Engineer: The target is a sugar diacid recognition domain-containing protein from Enterobacterales.

Target sequence: MIITTALANEIVARAMAIIHHNVNVIDHHGQIIASGERHRIGEQHEVAREVIRTGKRICINNAAEAARFHNVHPGITHPIIYDDRVVMLVGISGDPAALSRYAELSVLTAELLVRPALEMRET

Starting minibinder: MPKRTRAEKRDIRRFLRFVRRQIRRVRRRIRRVRSSPDFDPRRLRRLQRELRNAERLYRLLRELL

All structures and effects on binding here are model predictions, with nothing measured.

The first design makes the binder replacements Glu8Leu, Phe18Tyr and Leu64Lys. On the target, Glu8 hydrogen-bonds to His20, Phe18 lies against Arg14, Leu112 and Leu113, and Leu64 grazes the patch around Ile18. What happens?

Analyst: It ranks far worse, so the start remains the incumbent. Leu8 meets target Ala17 in place of His20, Tyr18 loses Arg14, and Lys64 leans on Ile18. The missing hydrogen bond may contribute.

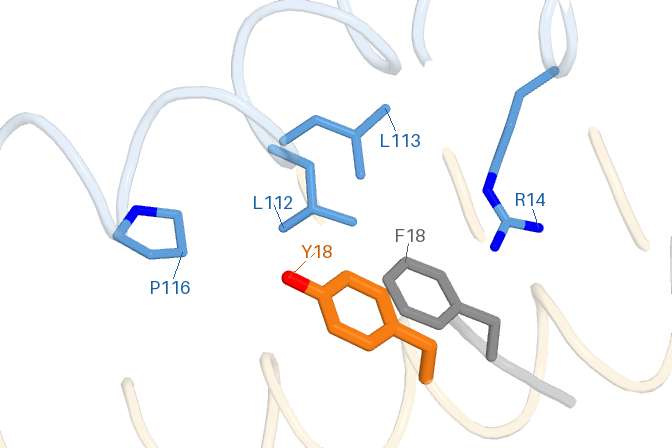
Phe18Tyr, old side chain gray and new orange, with target Arg14, Leu112, Leu113 and Pro116 in blue. The close-ups each come from a single predicted structure, whose polar contacts are dashed; the discussion ignores those that don't recur across predictions.

Engineer: What about Gln22Met, Arg49Asn and Leu57Val? Gln22 touches target Leu112, Arg49 has no steady partner, and Leu57 rests on target Leu105 and Leu108.

Analyst: Predicted affinity decreases sharply. The binder cannot be placed reliably, so there are no new contacts to read. Valine may be too short to reach those leucines.

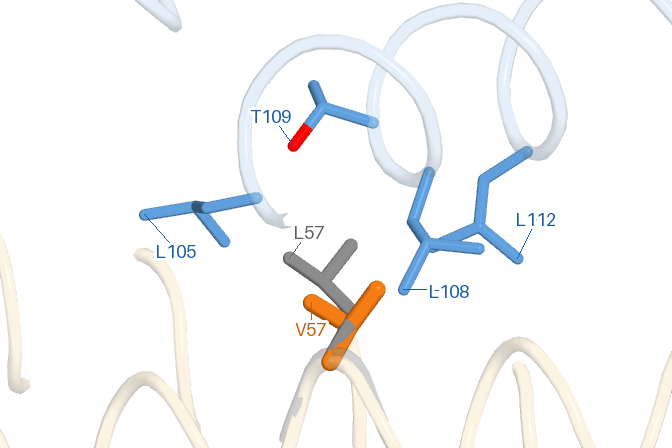
Leu57Val with target Leu105, Leu108, Thr109 and Leu112.

Engineer: And Arg4Asn, Gln22Phe and Arg56Lys? Arg4, in the opening loop, hydrogen-bonds to the backbone of target Ile18. Gln22 meets target Leu112, and Arg56 forms a salt bridge with target Glu104.

Analyst: This design comes out behind in the prediction. Phe22 and Lys56 keep those partners, but Asn4 loses the bond and binder Ile12 leaves target Ile18, suggesting a looser hold at that end.

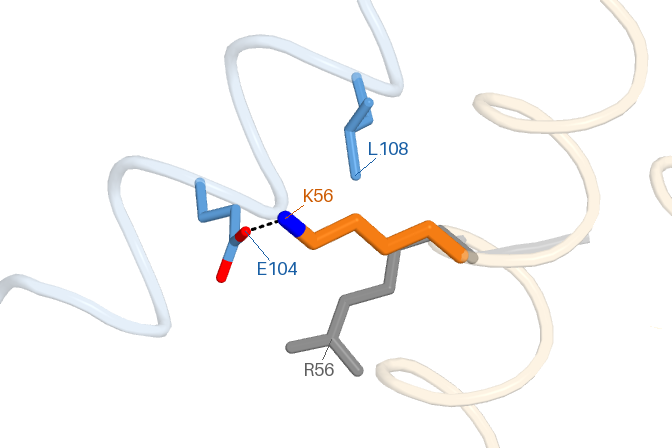
Arg56Lys beside target Glu104 and Leu108.

Engineer: How do Phe18His and Glu50Arg fare? Phe18 covers target Arg14, Leu112 and Leu113. Glu50, on the second helix, touches target Arg115 near the like charge of Glu119.

Analyst: They are predicted to be tolerated, without gain, and are not kept. Arg50 bridges to target Glu119 and reaches Pro116, while His18 only brushes the leucines. Better charge pairing may offset poorer packing.

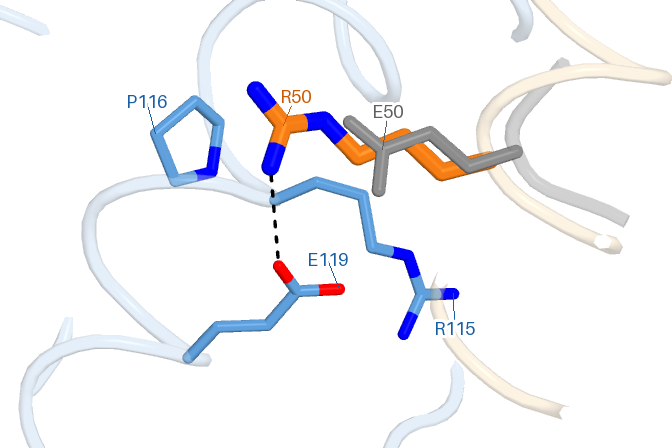
Glu50Arg with target Arg115, Pro116 and Glu119.

Engineer: Take Glu8Thr and Arg27Lys, on the first helix. Glu8 bonds to target His20, and Arg27 makes no lasting contact.

Analyst: The design ranks worse. Thr8 hardly reaches His20, binder Arg4 loses its backbone bond, and Lys27 stays unengaged. Threonine probably lacks the length to stand in for glutamate.

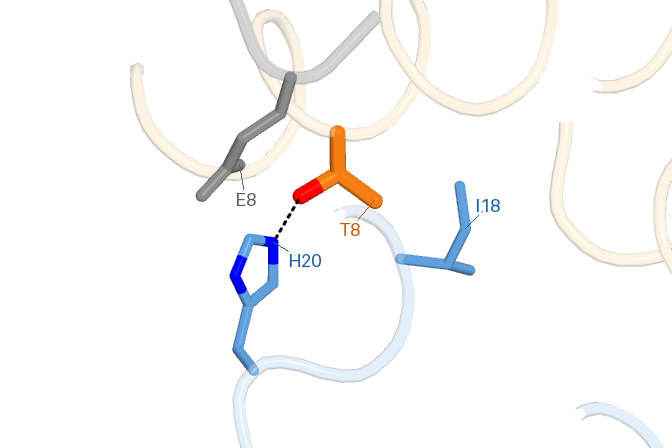
Glu8Thr near target Ile18 and His20.

Engineer: What of Phe15Val and Arg29Trp? Phe15 sits among target Arg14, Ile18 and Thr109, while Arg29 pairs with target Glu119.

Analyst: By the model, this is far less likely to bind, and no dependable pose emerges. Valine offers much less nonpolar surface than the ring, and tryptophan cannot form a salt bridge. Either could matter.

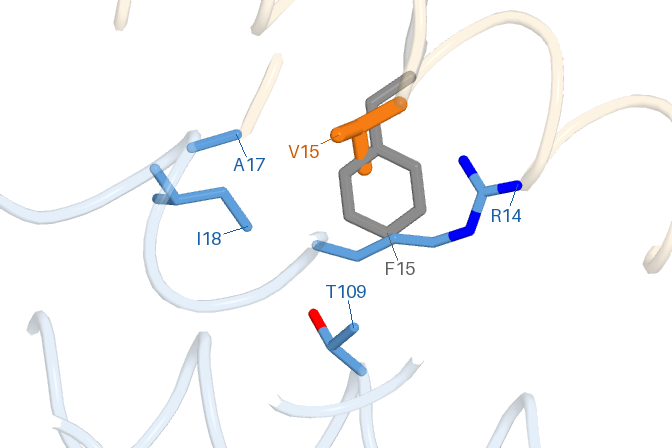
Phe15Val with target Arg14, Ala17, Ile18 and Thr109.

Engineer: Suppose the replacements are Val19Thr and Leu57Tyr. Val19 skims target Leu112, and Leu57 lies on target Leu105 and Leu108.

Analyst: They are predicted to be severely damaging. Thr19 still skims, while Tyr57 adds target Leu112 and a hydrogen bond to Thr109. However, binder Phe15 loses Thr109 and binder Ile12 loses target Ile18. The larger ring may crowd the first helix away.

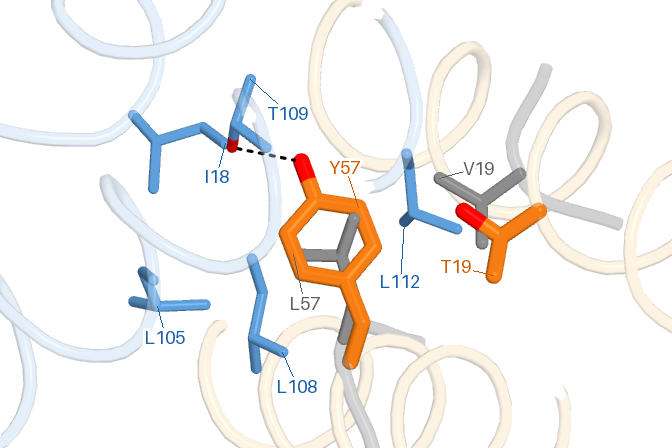
Leu57Tyr and Val19Thr with target Ile18, Leu105, Leu108, Thr109 and Leu112.

Engineer: And Glu50His, Arg56Tyr and Leu57Phe? On the target, Glu50 touches Arg115, Arg56 bridges to Glu104, and Leu57 meets Leu105 and Leu108.

Analyst: That design falls far behind in the prediction. His50 and Tyr56 hydrogen-bond to the same partners, but the salt bridge goes. Phe57 spreads onto target Thr109 and Leu112, and binder Ile12 again loses Ile18. Bulk at 57 may cost packing elsewhere, though neither ring appears as a lone replacement.

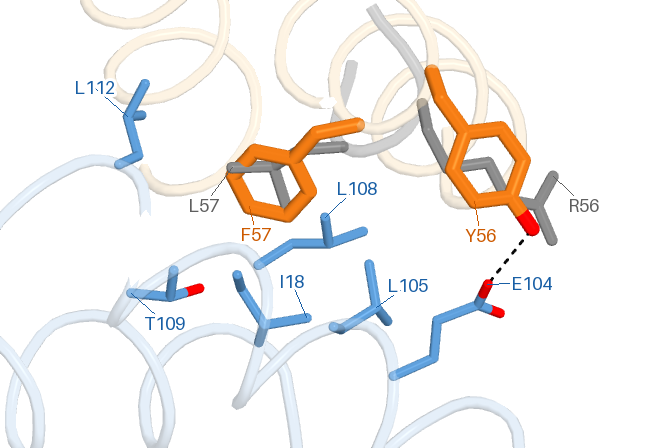
Leu57Phe and Arg56Tyr with target Ile18, Glu104, Leu105, Leu108, Thr109 and Leu112.

Engineer: What follows from Arg4Phe, Glu8Asp and Arg32Glu? Arg4 bonds to the target's Ile18 backbone and Glu8 to its His20, while Arg32 has no stable contact.

Analyst: Predicted affinity decreases. Phe4 settles on Ile18 and binder Ile12 leaves it, Asp8 scarcely reaches His20, and Glu32 remains free. Since aspartate keeps the charge, reach may be what matters at position 8.

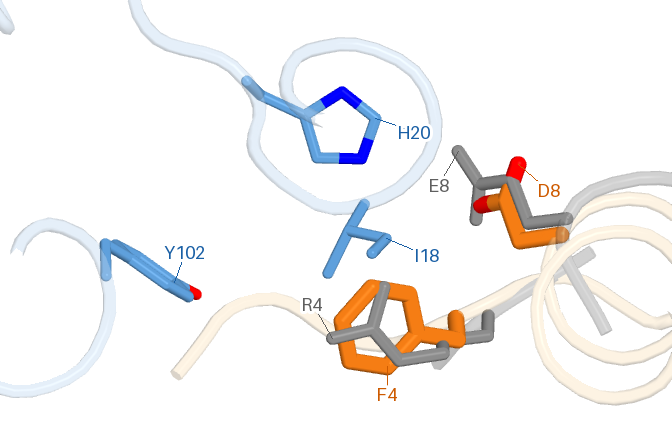
Arg4Phe and Glu8Asp with target Ile18, His20 and Tyr102.

Engineer: Consider Asp11Tyr with Glu50Arg. Asp11 rests on target Ala17, and Glu50 on target Arg115, close to Glu119.

Analyst: This ranks better and becomes the incumbent. Tyr11 covers target Ala17 and Ile18. Arg50 bridges to target Glu119, although binder Arg29 gives up its own bridge there. Added packing and relief of charge repulsion are both plausible causes, and their shares cannot be separated.

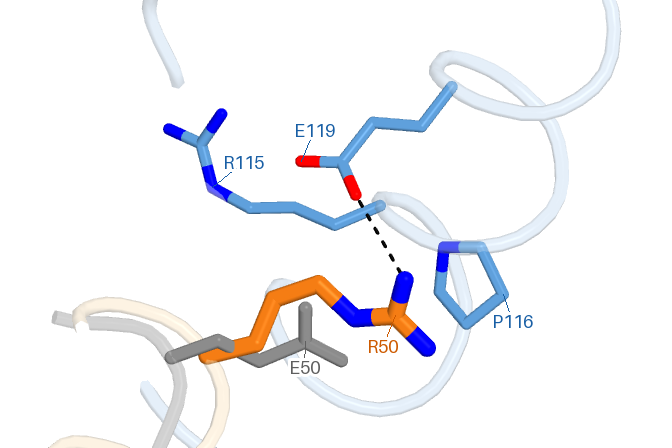
Glu50Arg alongside target Arg115, Pro116 and Glu119.

Engineer: On that incumbent, what do Arg4Phe, Arg46Gln and Asn53Ile do? Arg4 now only grazes target Ile18, Arg46 touches target Glu119 and bridges to Glu122, and Asn53 meets target Leu108.

Analyst: Predicted affinity increases, and all three carry forward. Phe4 lies on Ile18, Gln46 hydrogen-bonds to target Tyr82 and Glu122, and Ile53 nestles against target Glu111, Leu112 and Arg115. Isoleucine may suit that leucine and the nonpolar stems of its charged neighbors, but no single replacement can take the credit.

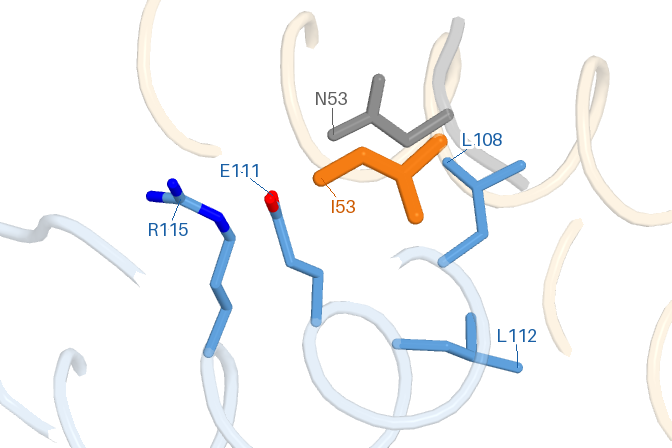
Asn53Ile among target Leu108, Glu111, Leu112 and Arg115.

Engineer: How about Pro2Thr and Ala54Phe? Pro2 lightly touches target Tyr102, as Ala54 does target Leu112.

Analyst: The pair ranks worse than the incumbent. Thr2 has no steady partner. Phe54 gains Leu112, but binder Gln22 loses it, and binder Phe18 and Arg42 lose target Leu113 and Asp83 respectively. The ring may be displacing its neighbors.

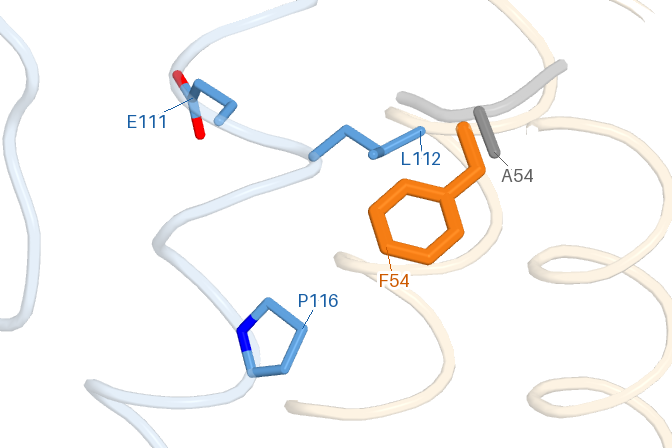
Ala54Phe with target Glu111, Leu112 and Pro116.

Engineer: And Tyr58Phe with Leu64Phe? Tyr58 holds no contact, and Leu64, near the second helix's end, brushes target Ile18 and Leu105.

Analyst: They come out about level in the prediction, so the incumbent stays. Phe58 remains unengaged, while Phe64 lies against target Ile18, Arg101 and Tyr102. The contacts do not explain why this brings no gain.

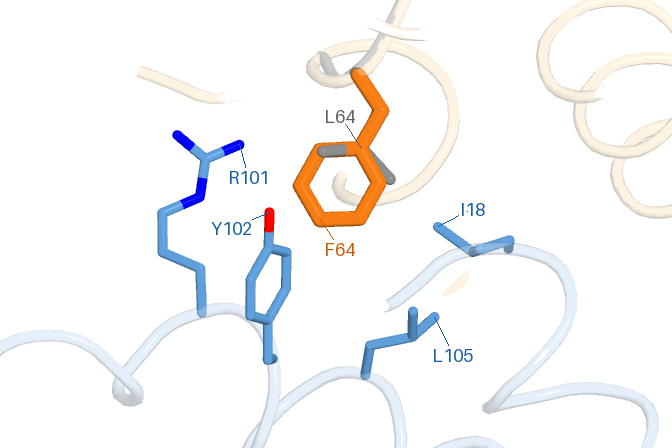
Leu64Phe with target Ile18, Arg101, Tyr102 and Leu105.

Engineer: What happens with Tyr11Asn and Arg42Lys? Tyr11 covers target Ala17 and Ile18, and Arg42 bridges to target Asp83 and Glu122.

Analyst: Predicted affinity is about unchanged, and neither is kept. Asn11 touches Ala17 and hydrogen-bonds to its backbone, while Lys42 retains only Glu122. The new bond may make up for what is lost.

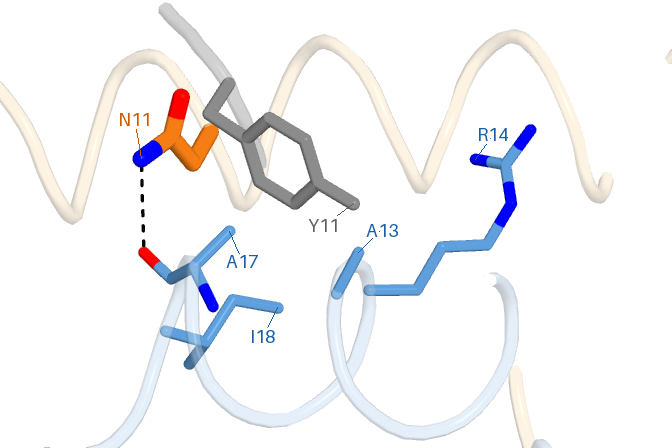
Tyr11Asn beside target Ala13, Arg14, Ala17 and Ile18.

Engineer: What about Phe15Gly and Arg49Leu? Phe15 contacts target Arg14, Ile18 and Thr109. Arg49 lies against target Arg115, despite their like charges.

Analyst: The combination is predicted to be highly damaging. Leu49 keeps Arg115, but Gly15 holds nothing, binder Tyr11 loses Ile18, and binder Phe18 and Leu57 lose target Leu112. Glycine probably removes an anchor and may also weaken the helix.

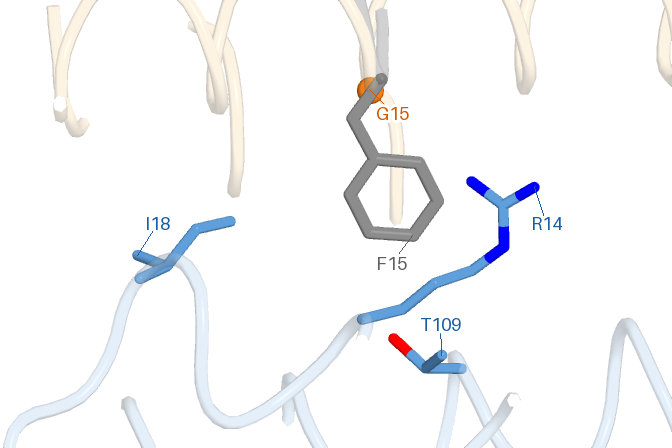
Phe15Gly with target Arg14, Ile18 and Thr109.

Engineer: And Thr5Ser with Arg6Pro, where the loop enters the first helix? Neither old residue steadily touches the target.

Analyst: The design ranks about the same, leaving the incumbent in place. Both new residues also stay off the target, and proline is often accepted at the start of a helix.

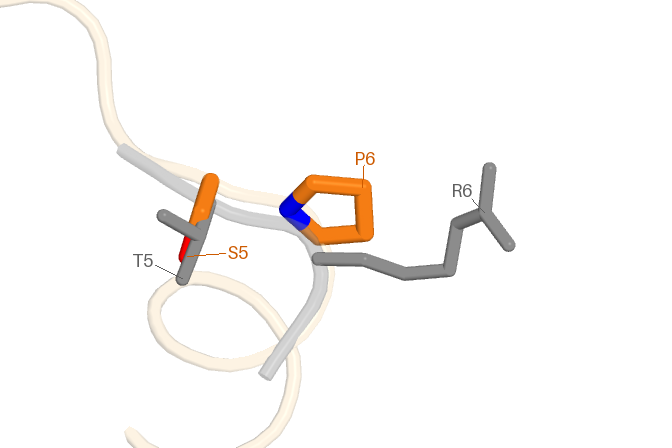
Thr5Ser and Arg6Pro, with no target residue near enough to draw.

Engineer: How do Phe15Met, Ile53Thr and Leu57Met fare? On the target, Phe15 meets Arg14, Ile18 and Thr109, Ile53 meets Glu111, Leu112 and Arg115, and Leu57 meets Leu108 and Leu112.

Analyst: The design is much less likely to bind, by the model, which finds no trustworthy placement for it. Flexible methionines and a smaller, polar threonine may fail to reproduce the shape of the nonpolar core.

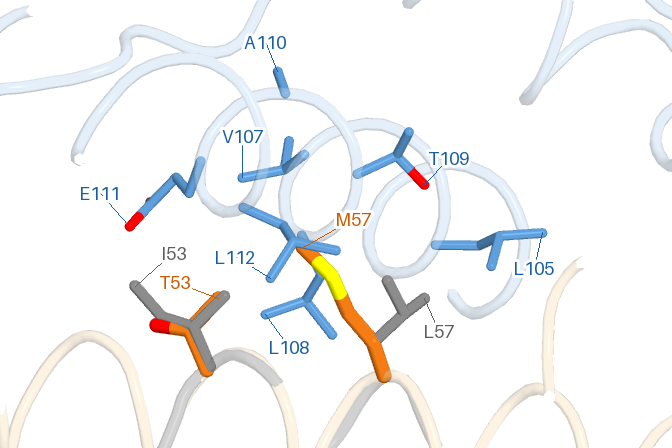
Leu57Met and Ile53Thr laid onto the incumbent's pose, near target Leu105, Leu108, Thr109, Glu111 and Leu112.

Engineer: Which design is best overall?

Analyst: The one carrying Arg4Phe, Asp11Tyr, Arg46Gln, Glu50Arg and Asn53Ile. It ranks far better than the start, and its interface is predicted with confidence.

Its sequence: MPKFTRAEKRYIRRFLRFVRRQIRRVRRRIRRVRSSPDFDPRRLRQLQRRLRIAERLYRLLRELL

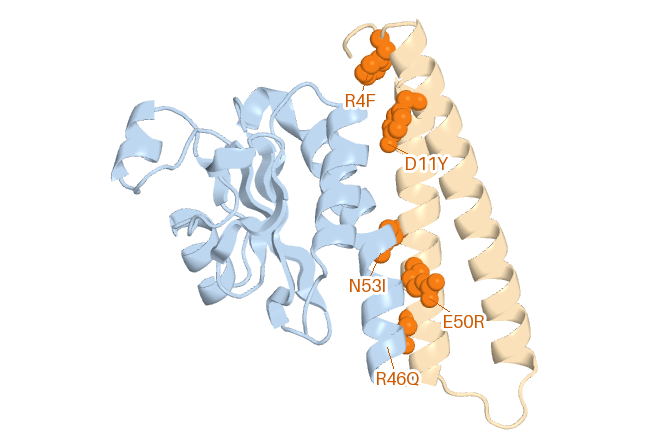
The final complex, with the target pale blue, the binder pale orange and side chains that differ from the start as orange spheres.

Engineer: What does this target want from a binder?

Analyst: The predictions favor a fitted nonpolar core, though the grouped replacements make each position's role an inference. Binder Phe15 covers target Arg14, Ile18 and Thr109, while binder Phe18, Ile53, Leu57 and Leu60 line the leucine-rich target helix from Leu105 to Leu113. Binder Phe4, Tyr11 and Ile12 gather around target Ile18, and asparagine appears acceptable at 11.

Around that core, they favor polar side chains with enough reach and a matching charge. Binder Glu8 reaches target His20. Binder Arg42, Arg43, Gln46 and Arg50 face the target's acidic Asp83, Glu119 and Glu122, while binder Arg56 and Glu63 pair with target Glu104 and Arg101 respectively.

In the binder, they disfavor removing the ring at 15, shortening Glu8 or making it nonpolar, exchanging Leu57, and putting a ring at 54. A bulky residue that gains contacts while its neighbors lose theirs tends to come with lower predicted affinity.